A phenylalanine lies exposed on a β-strand of the Ribonucleases P/MRP subunit Pop8-like domain-containing protein from Ceratobasidiaceae, amid a mix of hydrophobic and charged side chains. This surface was the target for an antibody Fv. All outcomes below were predicted from computed structures of the complex, and none was measured.

Target sequence: MSKAKSRTLESPYHYIFLEVSPPTEHLSLRYAIQKALQQTFGITRAGIAVDILSEEGDSVVIRVVSEDAKYVVSALPTWSNPTMRVLKETPFLPSGDIIDE

Starting Fv: VH: QVQLVQSGGEVKKPGASVKVSCKASGYTSTYRYLSWVRQAPGQGLEWMGWINLDNGKTNYEQKFQGRVTMTTDTSTGTAYMELRSLTSDDTAVYYCARLRVFIIGSDMVMFADVWGQGTTVTVSS VL: DIQLTQSPDSLAVSLGERATINCKSSQSLFNEFNQDSDLAWYQQKPGQPPKLLIYWVDIRNSGVPDRFSGSGSGTDFTLTISSLQAEDVAVYYCQQSLQQRLTFGGGTKVDIK

Co-folded model of the target and the binder:
Amino acid sequence: MSKAKSRTLESPYHYIFLEVSPPTEHLSLRYAIQKALQQTFGITRAGIAVDILSEEGDSVVIRVVSEDAKYVVSALPTWSNPTMRVLKETPFLPSGDIIDE
Amino acid sequence: QVQLVQSGGEVKKPGASVKVSCKASGYTSTYRYLSWVRQAPGQGLEWMGWINLDNGKTNYEQKFQGRVTMTTDTSTGTAYMELRSLTSDDTAVYYCARLRVFIIGSDMVMFADVWGQGTTVTVSS
Amino acid sequence: DIQLTQSPDSLAVSLGERATINCKSSQSLFNEFNQDSDLAWYQQKPGQPPKLLIYWVDIRNSGVPDRFSGSGSGTDFTLTISSLQAEDVAVYYCQQSLQQRLTFGGGTKVDIK
Repeated sequence: MSKAKSRTLESPYHYIFLEVSPPTEHLSLRYAIQKALQQTFGITRAGIAVDILSEEGDSVVIRVVSEDAKYVVSALPTWSNPTMRVLKETPFLPSGDIIDE
Repeated sequence: QVQLVQSGGEVKKPGASVKVSCKASGYTSTYRYLSWVRQAPGQGLEWMGWINLDNGKTNYEQKFQGRVTMTTDTSTGTAYMELRSLTSDDTAVYYCARLRVFIIGSDMVMFADVWGQGTTVTVSS
Repeated sequence: DIQLTQSPDSLAVSLGERATINCKSSQSLFNEFNQDSDLAWYQQKPGQPPKLLIYWVDIRNSGVPDRFSGSGSGTDFTLTISSLQAEDVAVYYCQQSLQQRLTFGGGTKVDIK
């Protein structure tokens, strides 16, 4: 059967759950994320906006625009100080319960 | 990395209280949640509650409401669990465990990734 | 309140054989915020504290051998030890964390046949 075109309500964001080892403070983590993107995809993707929604020890949740999620998920595991392991990615988070920084 | 070291075992009489301590070595303020879990001889794991080490907020299992108090001393990095009005049913090994927590919105997902060595509390007449 | 029921209570498995442990929840453990089930597995060897093996159904904790795997969704979950080793003799517990509370299953004892 050919792939049918579906029309679903698309989330504008993807939410990515990370294990960051060792635990890394906010500004250093932003730097590491940006450098991983630059290392993997060059300057074209270095400007991808990444929102860090929460940090609890090594447990981090980030938000990116949905179109950018594939680049972030591909790039972060390539970095090694800190290591950034992608545990899961989801396009959905119920509105009204999101805690922004 | 983080290692949880608990106070030594205790023998108590019925009606007494016990206070167990738990101290993280290699402590950092980035690990904010600690749980207490007990295990009676030959039995499974029983969750007692958790405490937020930054603000002292607690969430107790209903069975222990009114008998348990969990506290923290941020100056020493030590957490405490006090259980009052002990009976022989409270004979158990008491564990502290660091919770790995993912927070998004009002949701929390919690797993106990580092455990203390356990503290044996024996209640006998 | 969510109840977790493990089966079997105990099993004996020959070295190198597959061990399968089940955990059933009284209600769905699906969490719409993270689009997965909030289910973990712990190993407890005699005289030792529990050790986290698997979280979020199927994610192995650091240092856990590849022979441990988790699966399931909704209410039914499985821990599999693909080739039992002597050091895997232990009691295994499932755990859930919905509603900011932790609930453990009753445990499954695994022995060598």

Binder residues are marked HC (heavy chain) or LC (light chain), and unmarked residues belong to the target. Numbering is sequential along each chain.

In the starting model, the exposed Phe17 met HC Phe102, HC Ile104, LC Asn34 and LC Trp56. CDR-H1 lay beside Glu56 and Gly57, while HC Arg100 paired with Glu19 and Asp58. The light chain also covered Leu87, Lys88 and Pro94. Each candidate was made from the best design so far and compared with it.

## Candidate 1: HC 103

Mutating HC Ile103 to Lys in CDR-H3 left predicted binding essentially unchanged. Lysine kept the backbone hydrogen bond to Ser54, which needs no particular side chain, but gave up isoleucine's contact with Glu56. Elsewhere, LC Phe33 reached Phe17. The starting design was retained.

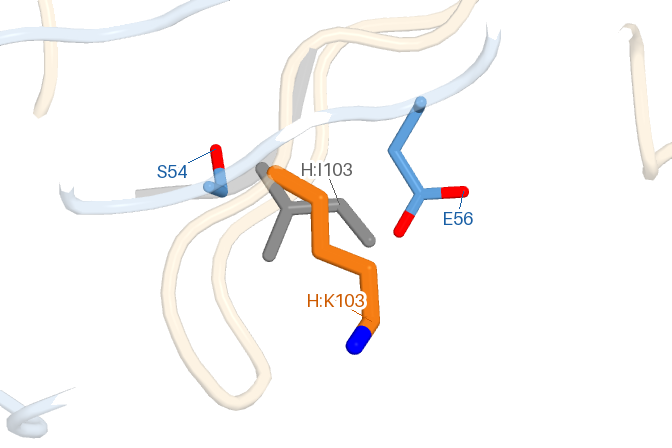
HC Ile103 to Lys beside Ser54 and Glu56, with the old side chain gray, the new one orange and target residues blue. The close-ups each come from a single predicted structure, whose polar contacts are dashed; only those that persist from model to model count as bonds in the text.

## Candidate 2: HC 31

HC Tyr31 to Asn in CDR-H1 caused a large predicted loss. The tyrosine had rested against Gly57, whose lack of a side chain lets a ring approach the backbone closely. The mutant could not be placed reliably on the target, so lost packing was only a plausible explanation.

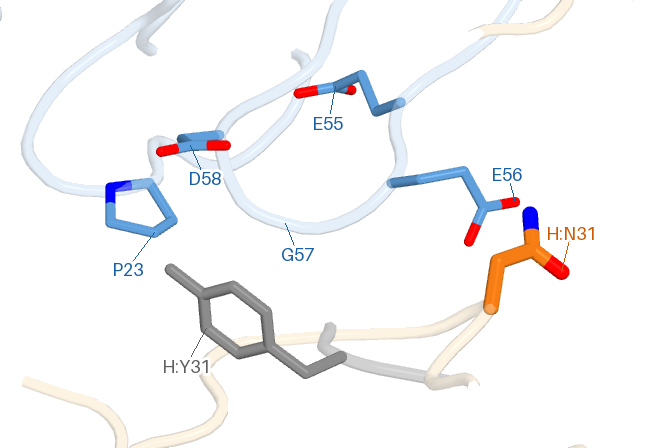
HC Tyr31 to Asn, overlaid on the earlier pose near Pro23, Glu56, Gly57 and Asp58.

## Candidate 3: HC 100

Changing HC Arg100 to Met in CDR-H3 gave a large predicted loss. Arginine had formed salt bridges with Glu19 and Asp58, and no dependable binding mode emerged without it. Methionine is long but neutral, and probably left these carboxylates without a compensating charge.

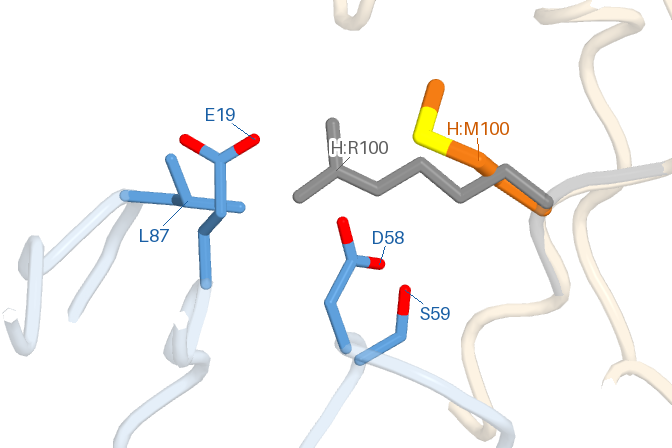
HC Arg100 to Met, superimposed on the earlier pose with Glu19, Asp58, Ser59 and Leu87.

## Candidate 4: LC 33

LC Phe33 to Tyr in CDR-L1 was predicted to be about neutral. The ring still lay against Pro94 but no longer met Asp97. The added hydroxyl made no new hydrogen bond to the target, and the mutation was not adopted.

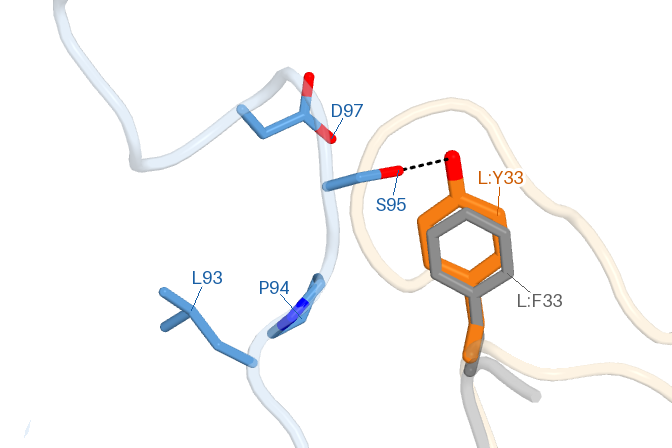
LC Phe33 to Tyr beside Leu93, Pro94, Ser95 and Asp97.

## Candidate 5: HC 32 and HC 106

HC Arg32 to His, together with HC Ser106 to Arg, produced a predicted gain. In CDR-H1, arginine's salt bridge with Glu56 gave way to a histidine that packed against this glutamate and hydrogen-bonded to it through backbone and side chain. In CDR-H3, the serine had only grazed Asp97, and its replacement found no stable partner.

HC Tyr31 gained contact with Asp58, HC Tyr33 with Glu56 and LC Phe33 with Ile98, while HC Ile103 left Glu56. A closer fit of CDR-H1 may explain the gain, although neither mutation was tested alone. Both were carried forward.

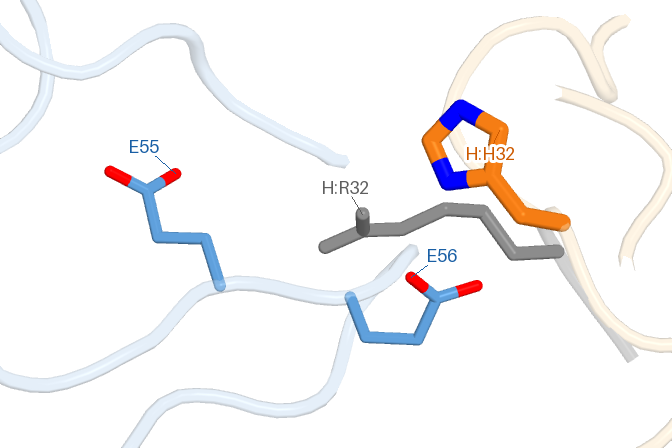
HC Arg32 to His next to Glu55 and Glu56.

## Candidate 6: LC 59

Mutation of LC Ile59 to Leu in CDR-L2 led to a large predicted loss. Either isomer contacted Leu87, but HC His32 lost its backbone hydrogen bond to Glu56, LC Phe33 left Ile98, and HC Ile103 returned to Glu56. Moving the side-chain branch may have shifted the whole Fv; the local contact did not explain the result.

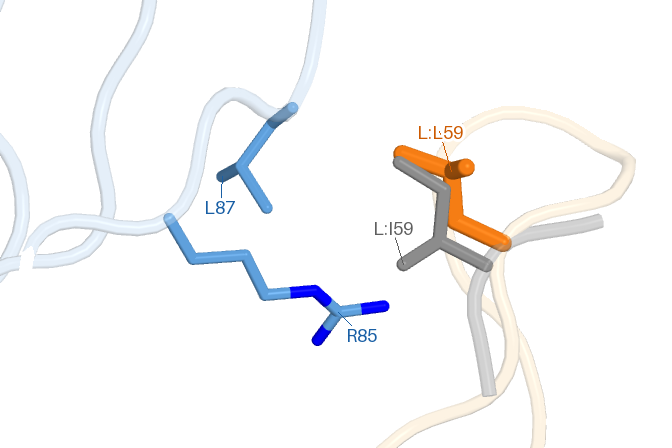
LC Ile59 to Leu near Arg85 and Leu87.

## Candidate 7: HC 103

HC Ile103 to Lys, now in the design containing HC His32, gave a predicted loss. Lysine preserved the backbone bond to Ser54 and added packing and a salt bridge with Glu56, but HC His32 lost its hydrogen bonds to that glutamate. Competition for Glu56 could explain why a previously neutral mutation became costly once the histidine was present.

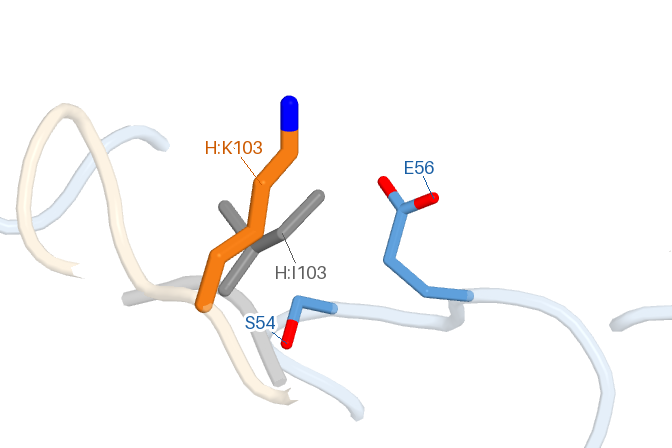
HC Ile103 to Lys with Ser54 and Glu56.

## Candidate 8: HC 31

Applied to the best design so far, HC Tyr31 to Asn brought a large predicted loss. Here the tyrosine had spanned Pro23, Gly57 and Asp58 and hydrogen-bonded to the Asp58 backbone. Asparagine merely brushed Glu56 and Gly57, apparently too short to cover the same surface. LC Phe33 also lost contact with Ile98.

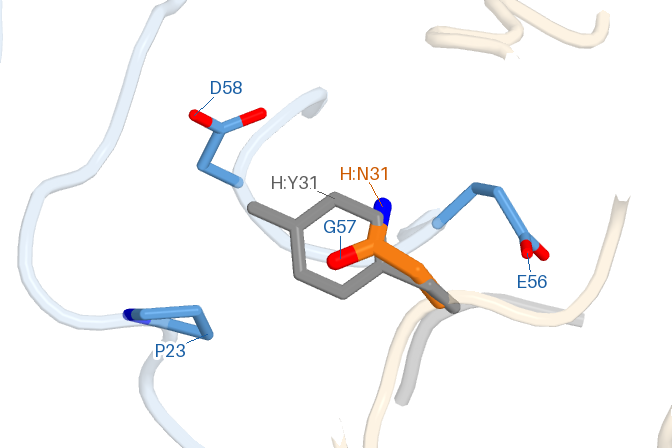
HC Tyr31 to Asn among Pro23, Glu56, Gly57 and Asp58.

## Candidate 9: HC 27 and HC 33

Combining HC Tyr27 to Met with HC Tyr33 to Arg in CDR-H1 resulted in a predicted loss. Methionine did not maintain the tyrosine's contact with Pro23, whereas arginine stayed against Glu56 and added a salt bridge. HC Thr30 lost its backbone hydrogen bond with Gly57, and HC Tyr31 came away from Pro23 and Gly57. The loop's poorer fit seemed to outweigh the new charge pair, though either mutation could have been responsible.

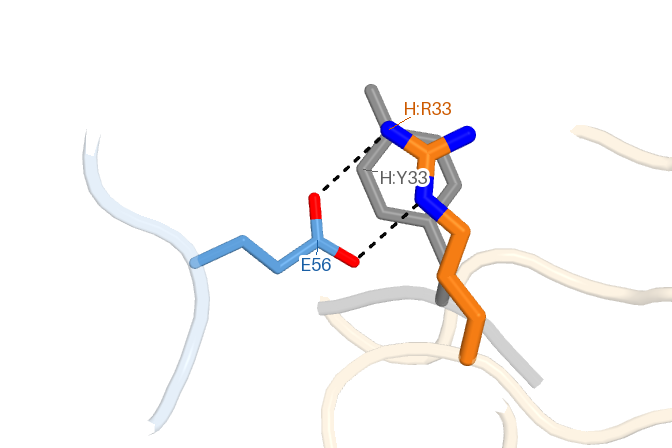
HC Tyr33 to Arg beside Glu56.

## Candidate 10: HC 103 and LC 56

For HC Ile103 to Tyr with LC Trp56 to Asp, the prediction was a large loss. The isoleucine backbone had bonded to Ser54, and the CDR-L2 tryptophan had lain against Phe17 and Lys88. The mutant's placement was too uncertain to assign contacts. A small carboxylate would be expected to replace that aromatic surface poorly, but its effect could not be separated from the added bulk in CDR-H3.

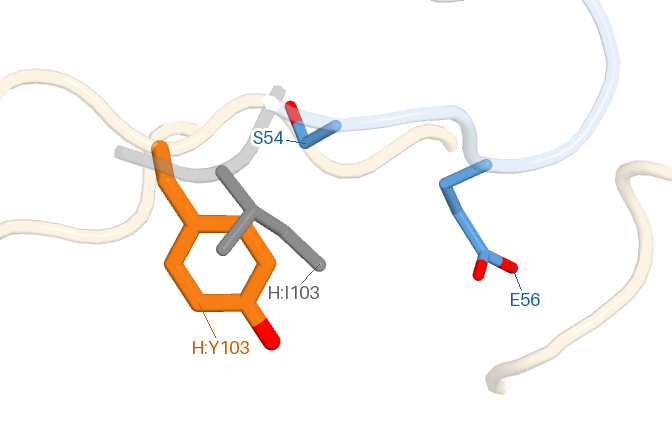
HC Ile103 to Tyr, mapped onto the earlier pose beside Ser54 and Glu56.

## Candidate 11: HC 100

HC Arg100 to Leu incurred a large predicted loss. Leucine cannot form arginine's salt bridges with Glu19 and Asp58, and the model settled on no trustworthy arrangement. As with methionine, a hydrophobic side chain appeared ill suited to this acidic spot.

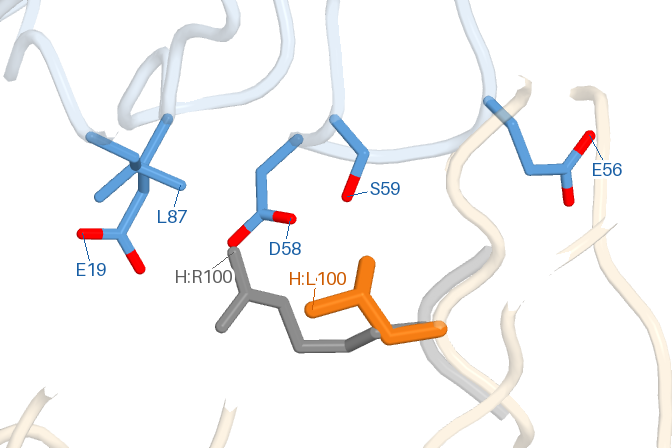
HC Arg100 to Leu, overlaid on the earlier pose near Glu19, Glu56, Asp58 and Ser59.

## Candidate 12: HC 32

With HC His32 mutated to Phe, the predicted loss was large. Histidine had both packed against Glu56 and hydrogen-bonded to it, whereas the mutant had no well-defined position on the target. Since arginine and histidine were both accommodated here, the position probably needed a side-chain hydrogen-bond donor, which phenylalanine lacks.

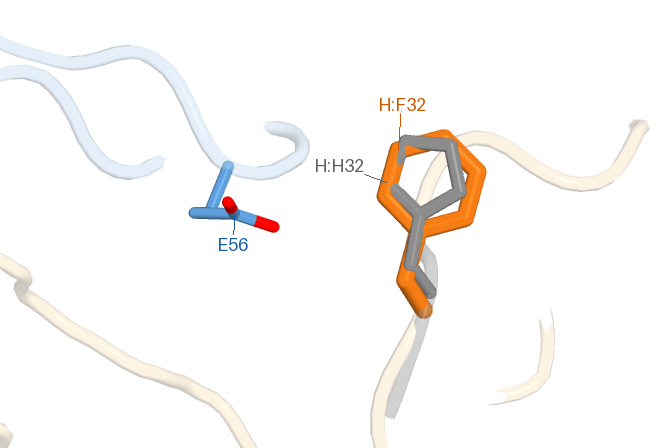
HC His32 to Phe next to Glu56.

## Candidate 13: HC 31

Changing HC Tyr31 to Trp yielded a predicted loss. The indole retained contact with Gly57 but not with Pro23 or Asp58, and the hydrogen bond to the Asp58 backbone disappeared. LC Phe33 also left Ile98. The penalty was milder than for asparagine, suggesting that another aromatic ring could do part of tyrosine's job.

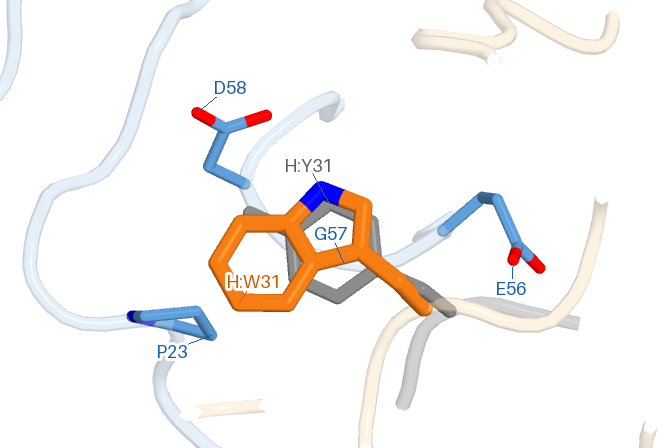
HC Tyr31 to Trp with Pro23, Glu56, Gly57 and Asp58.

## Candidate 14: HC 33 and LC 32

HC Tyr33 to Lys and LC Glu32 to Leu together gave a predicted loss. Lysine only skimmed Glu56, where tyrosine had packed. In CDR-L1, the glutamate had no persistent contact, and leucine scarcely reached Leu93. HC Thr30 lost its bond with Gly57, and HC Tyr31 left Pro23 and Gly57. The same disruption in candidate 9 suggested that HC Tyr33 helps position CDR-H1, although it was never mutated alone.

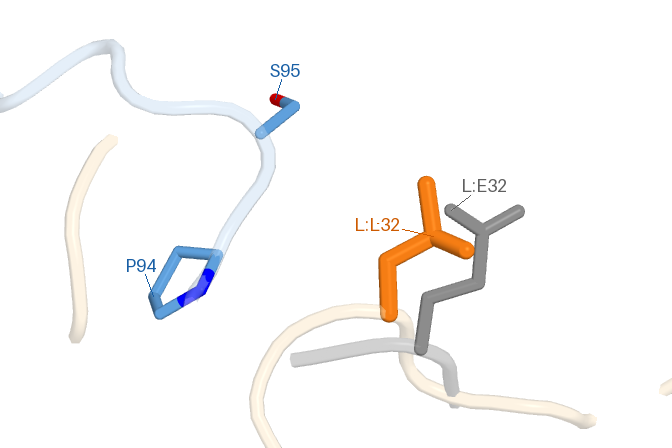
LC Glu32 to Leu near Pro94 and Ser95.

## Candidate 15: HC 100

Mutating HC Arg100 to Lys brought a predicted gain. Lysine preserved the salt bridges with Glu19 and Asp58 and added a hydrogen bond to Ser59. Alongside the methionine and leucine results, this implied a need for positive charge, with the compact ammonium group perhaps fitting better than guanidinium. This candidate became the best design so far.

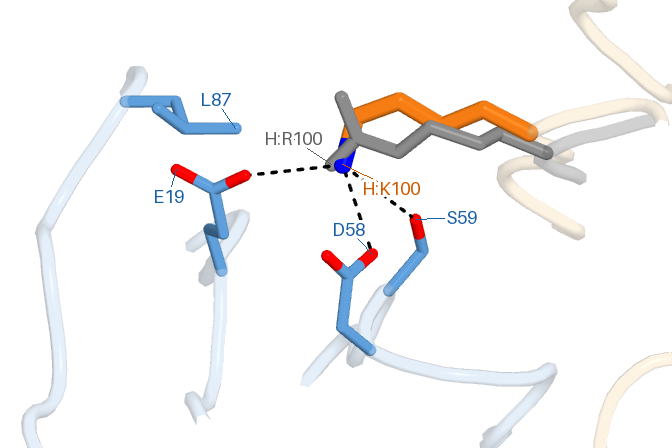
HC Arg100 to Lys among Glu19, Asp58, Ser59 and Leu87.

## Candidate 16: HC 31

In the presence of HC Lys100, HC Tyr31 to Asn again caused a large predicted loss. Packing against Pro23, Gly57 and Asp58 and the bond to the Asp58 backbone gave way to glancing contact with Glu56 and Gly57. HC Thr30 reached Pro23 and HC Ile104 reached Val61, but these contacts evidently did not compensate.

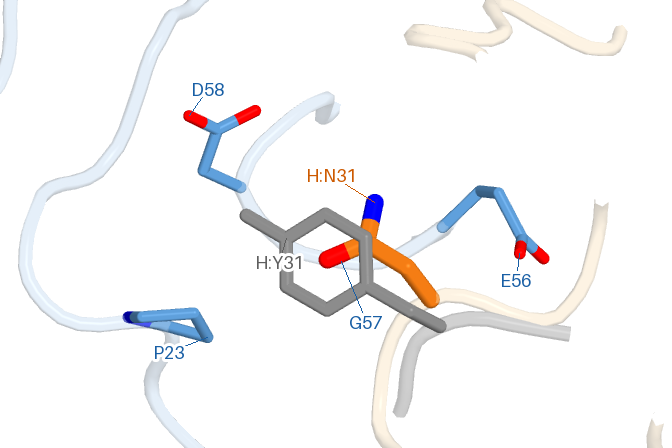
HC Tyr31 to Asn beside Pro23, Glu56, Gly57 and Asp58.

## Candidate 17: LC 34

LC Asn34 to Ile in CDR-L1 made little difference to predicted binding. Both side chains rested against Phe17, so greater hydrophobicity offered no apparent advantage. HC Arg106 gained a salt bridge with Glu101, while LC Trp56 lost contact with Leu87. The asparagine was kept.

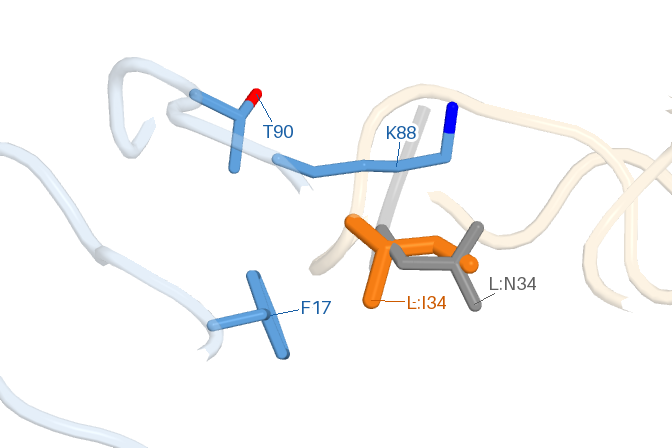
LC Asn34 to Ile near Phe17, Lys88 and Thr90.

## Candidate 18: HC 105

HC Gly105 to Tyr in CDR-H3 resulted in a predicted gain. Glycine had made only marginal contact with Asp97, Ile98 and Ile99. Tyrosine nestled against Tyr15, Phe92, Pro94 and Ile98 and hydrogen-bonded to Tyr15 and Arg63, apparently filling a hydrophobic recess with polar partners at its edge. LC Phe33 moved from Pro94 to Phe92, HC Ile104 gained contact with Val61, and LC Trp56 left Leu87. The mutation was adopted.

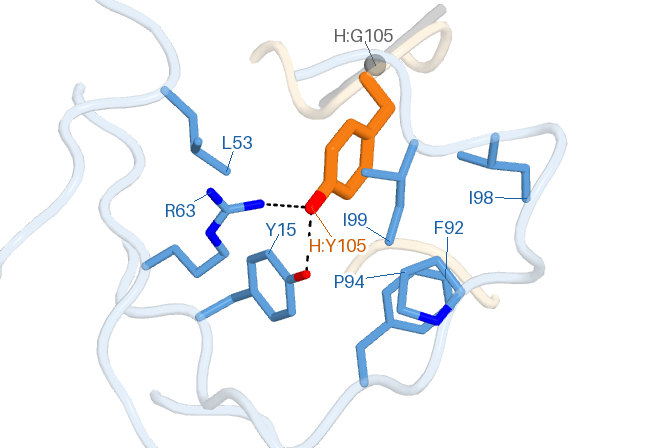
HC Gly105 to Tyr with Tyr15, Arg63, Phe92, Pro94 and Ile98.

## The final design

Candidate 18 was the best overall, with a large predicted gain over the start and a confidently modeled interface. It carried HC Arg32 to His, HC Arg100 to Lys, HC Gly105 to Tyr and HC Ser106 to Arg, with the light chain unchanged.

Final Fv: VH: QVQLVQSGGEVKKPGASVKVSCKASGYTSTYHYLSWVRQAPGQGLEWMGWINLDNGKTNYEQKFQGRVTMTTDTSTGTAYMELRSLTSDDTAVYYCARLKVFIIYRDMVMFADVWGQGTTVTVSS VL: DIQLTQSPDSLAVSLGERATINCKSSQSLFNEFNQDSDLAWYQQKPGQPPKLLIYWVDIRNSGVPDRFSGSGSGTDFTLTISSLQAEDVAVYYCQQSLQQRLTFGGGTKVDIK

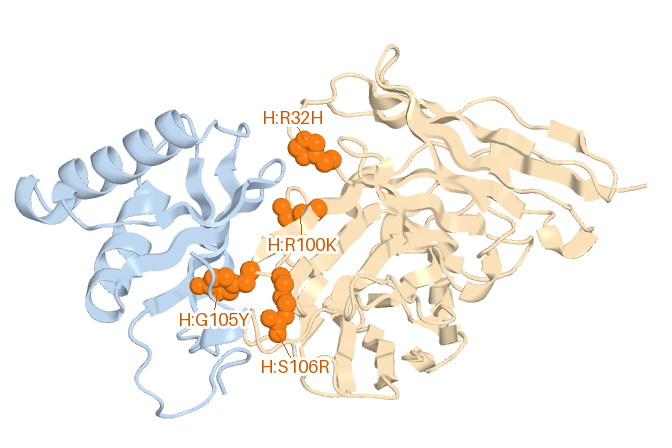
The final complex, with the target pale blue, the binder pale orange and side chains that differ from the start as orange spheres.

## What the predictions favored

On the acidic side of the site, the predictions favored a cation at HC 100 for Glu19 and Asp58, with lysine ahead of arginine. Glu56 was best served by a hydrogen-bonding side chain at HC 32, histidine in the final design, with HC Tyr33 alongside. At HC 31, tyrosine was preferred for covering Gly57 and Asp58 and bonding to the target backbone.

On the hydrophobic side, the models favored tyrosine at HC 105, which combined ring packing with hydrogen bonds to Tyr15 and Arg63, and isoleucine over leucine at LC 59, against Leu87. HC Phe102, HC Ile104 and LC Trp56 surrounded Phe17, and LC Asp36 paired with Lys88, although their individual contributions were not isolated. LC 33 and LC 34 each tolerated the substitution tried.

The predictions argued against hydrophobic residues at HC 100 or HC 32, asparagine or tryptophan at HC 31, and new salt bridges to Glu56 that came at the expense of CDR-H1's existing hydrogen bonds and packing.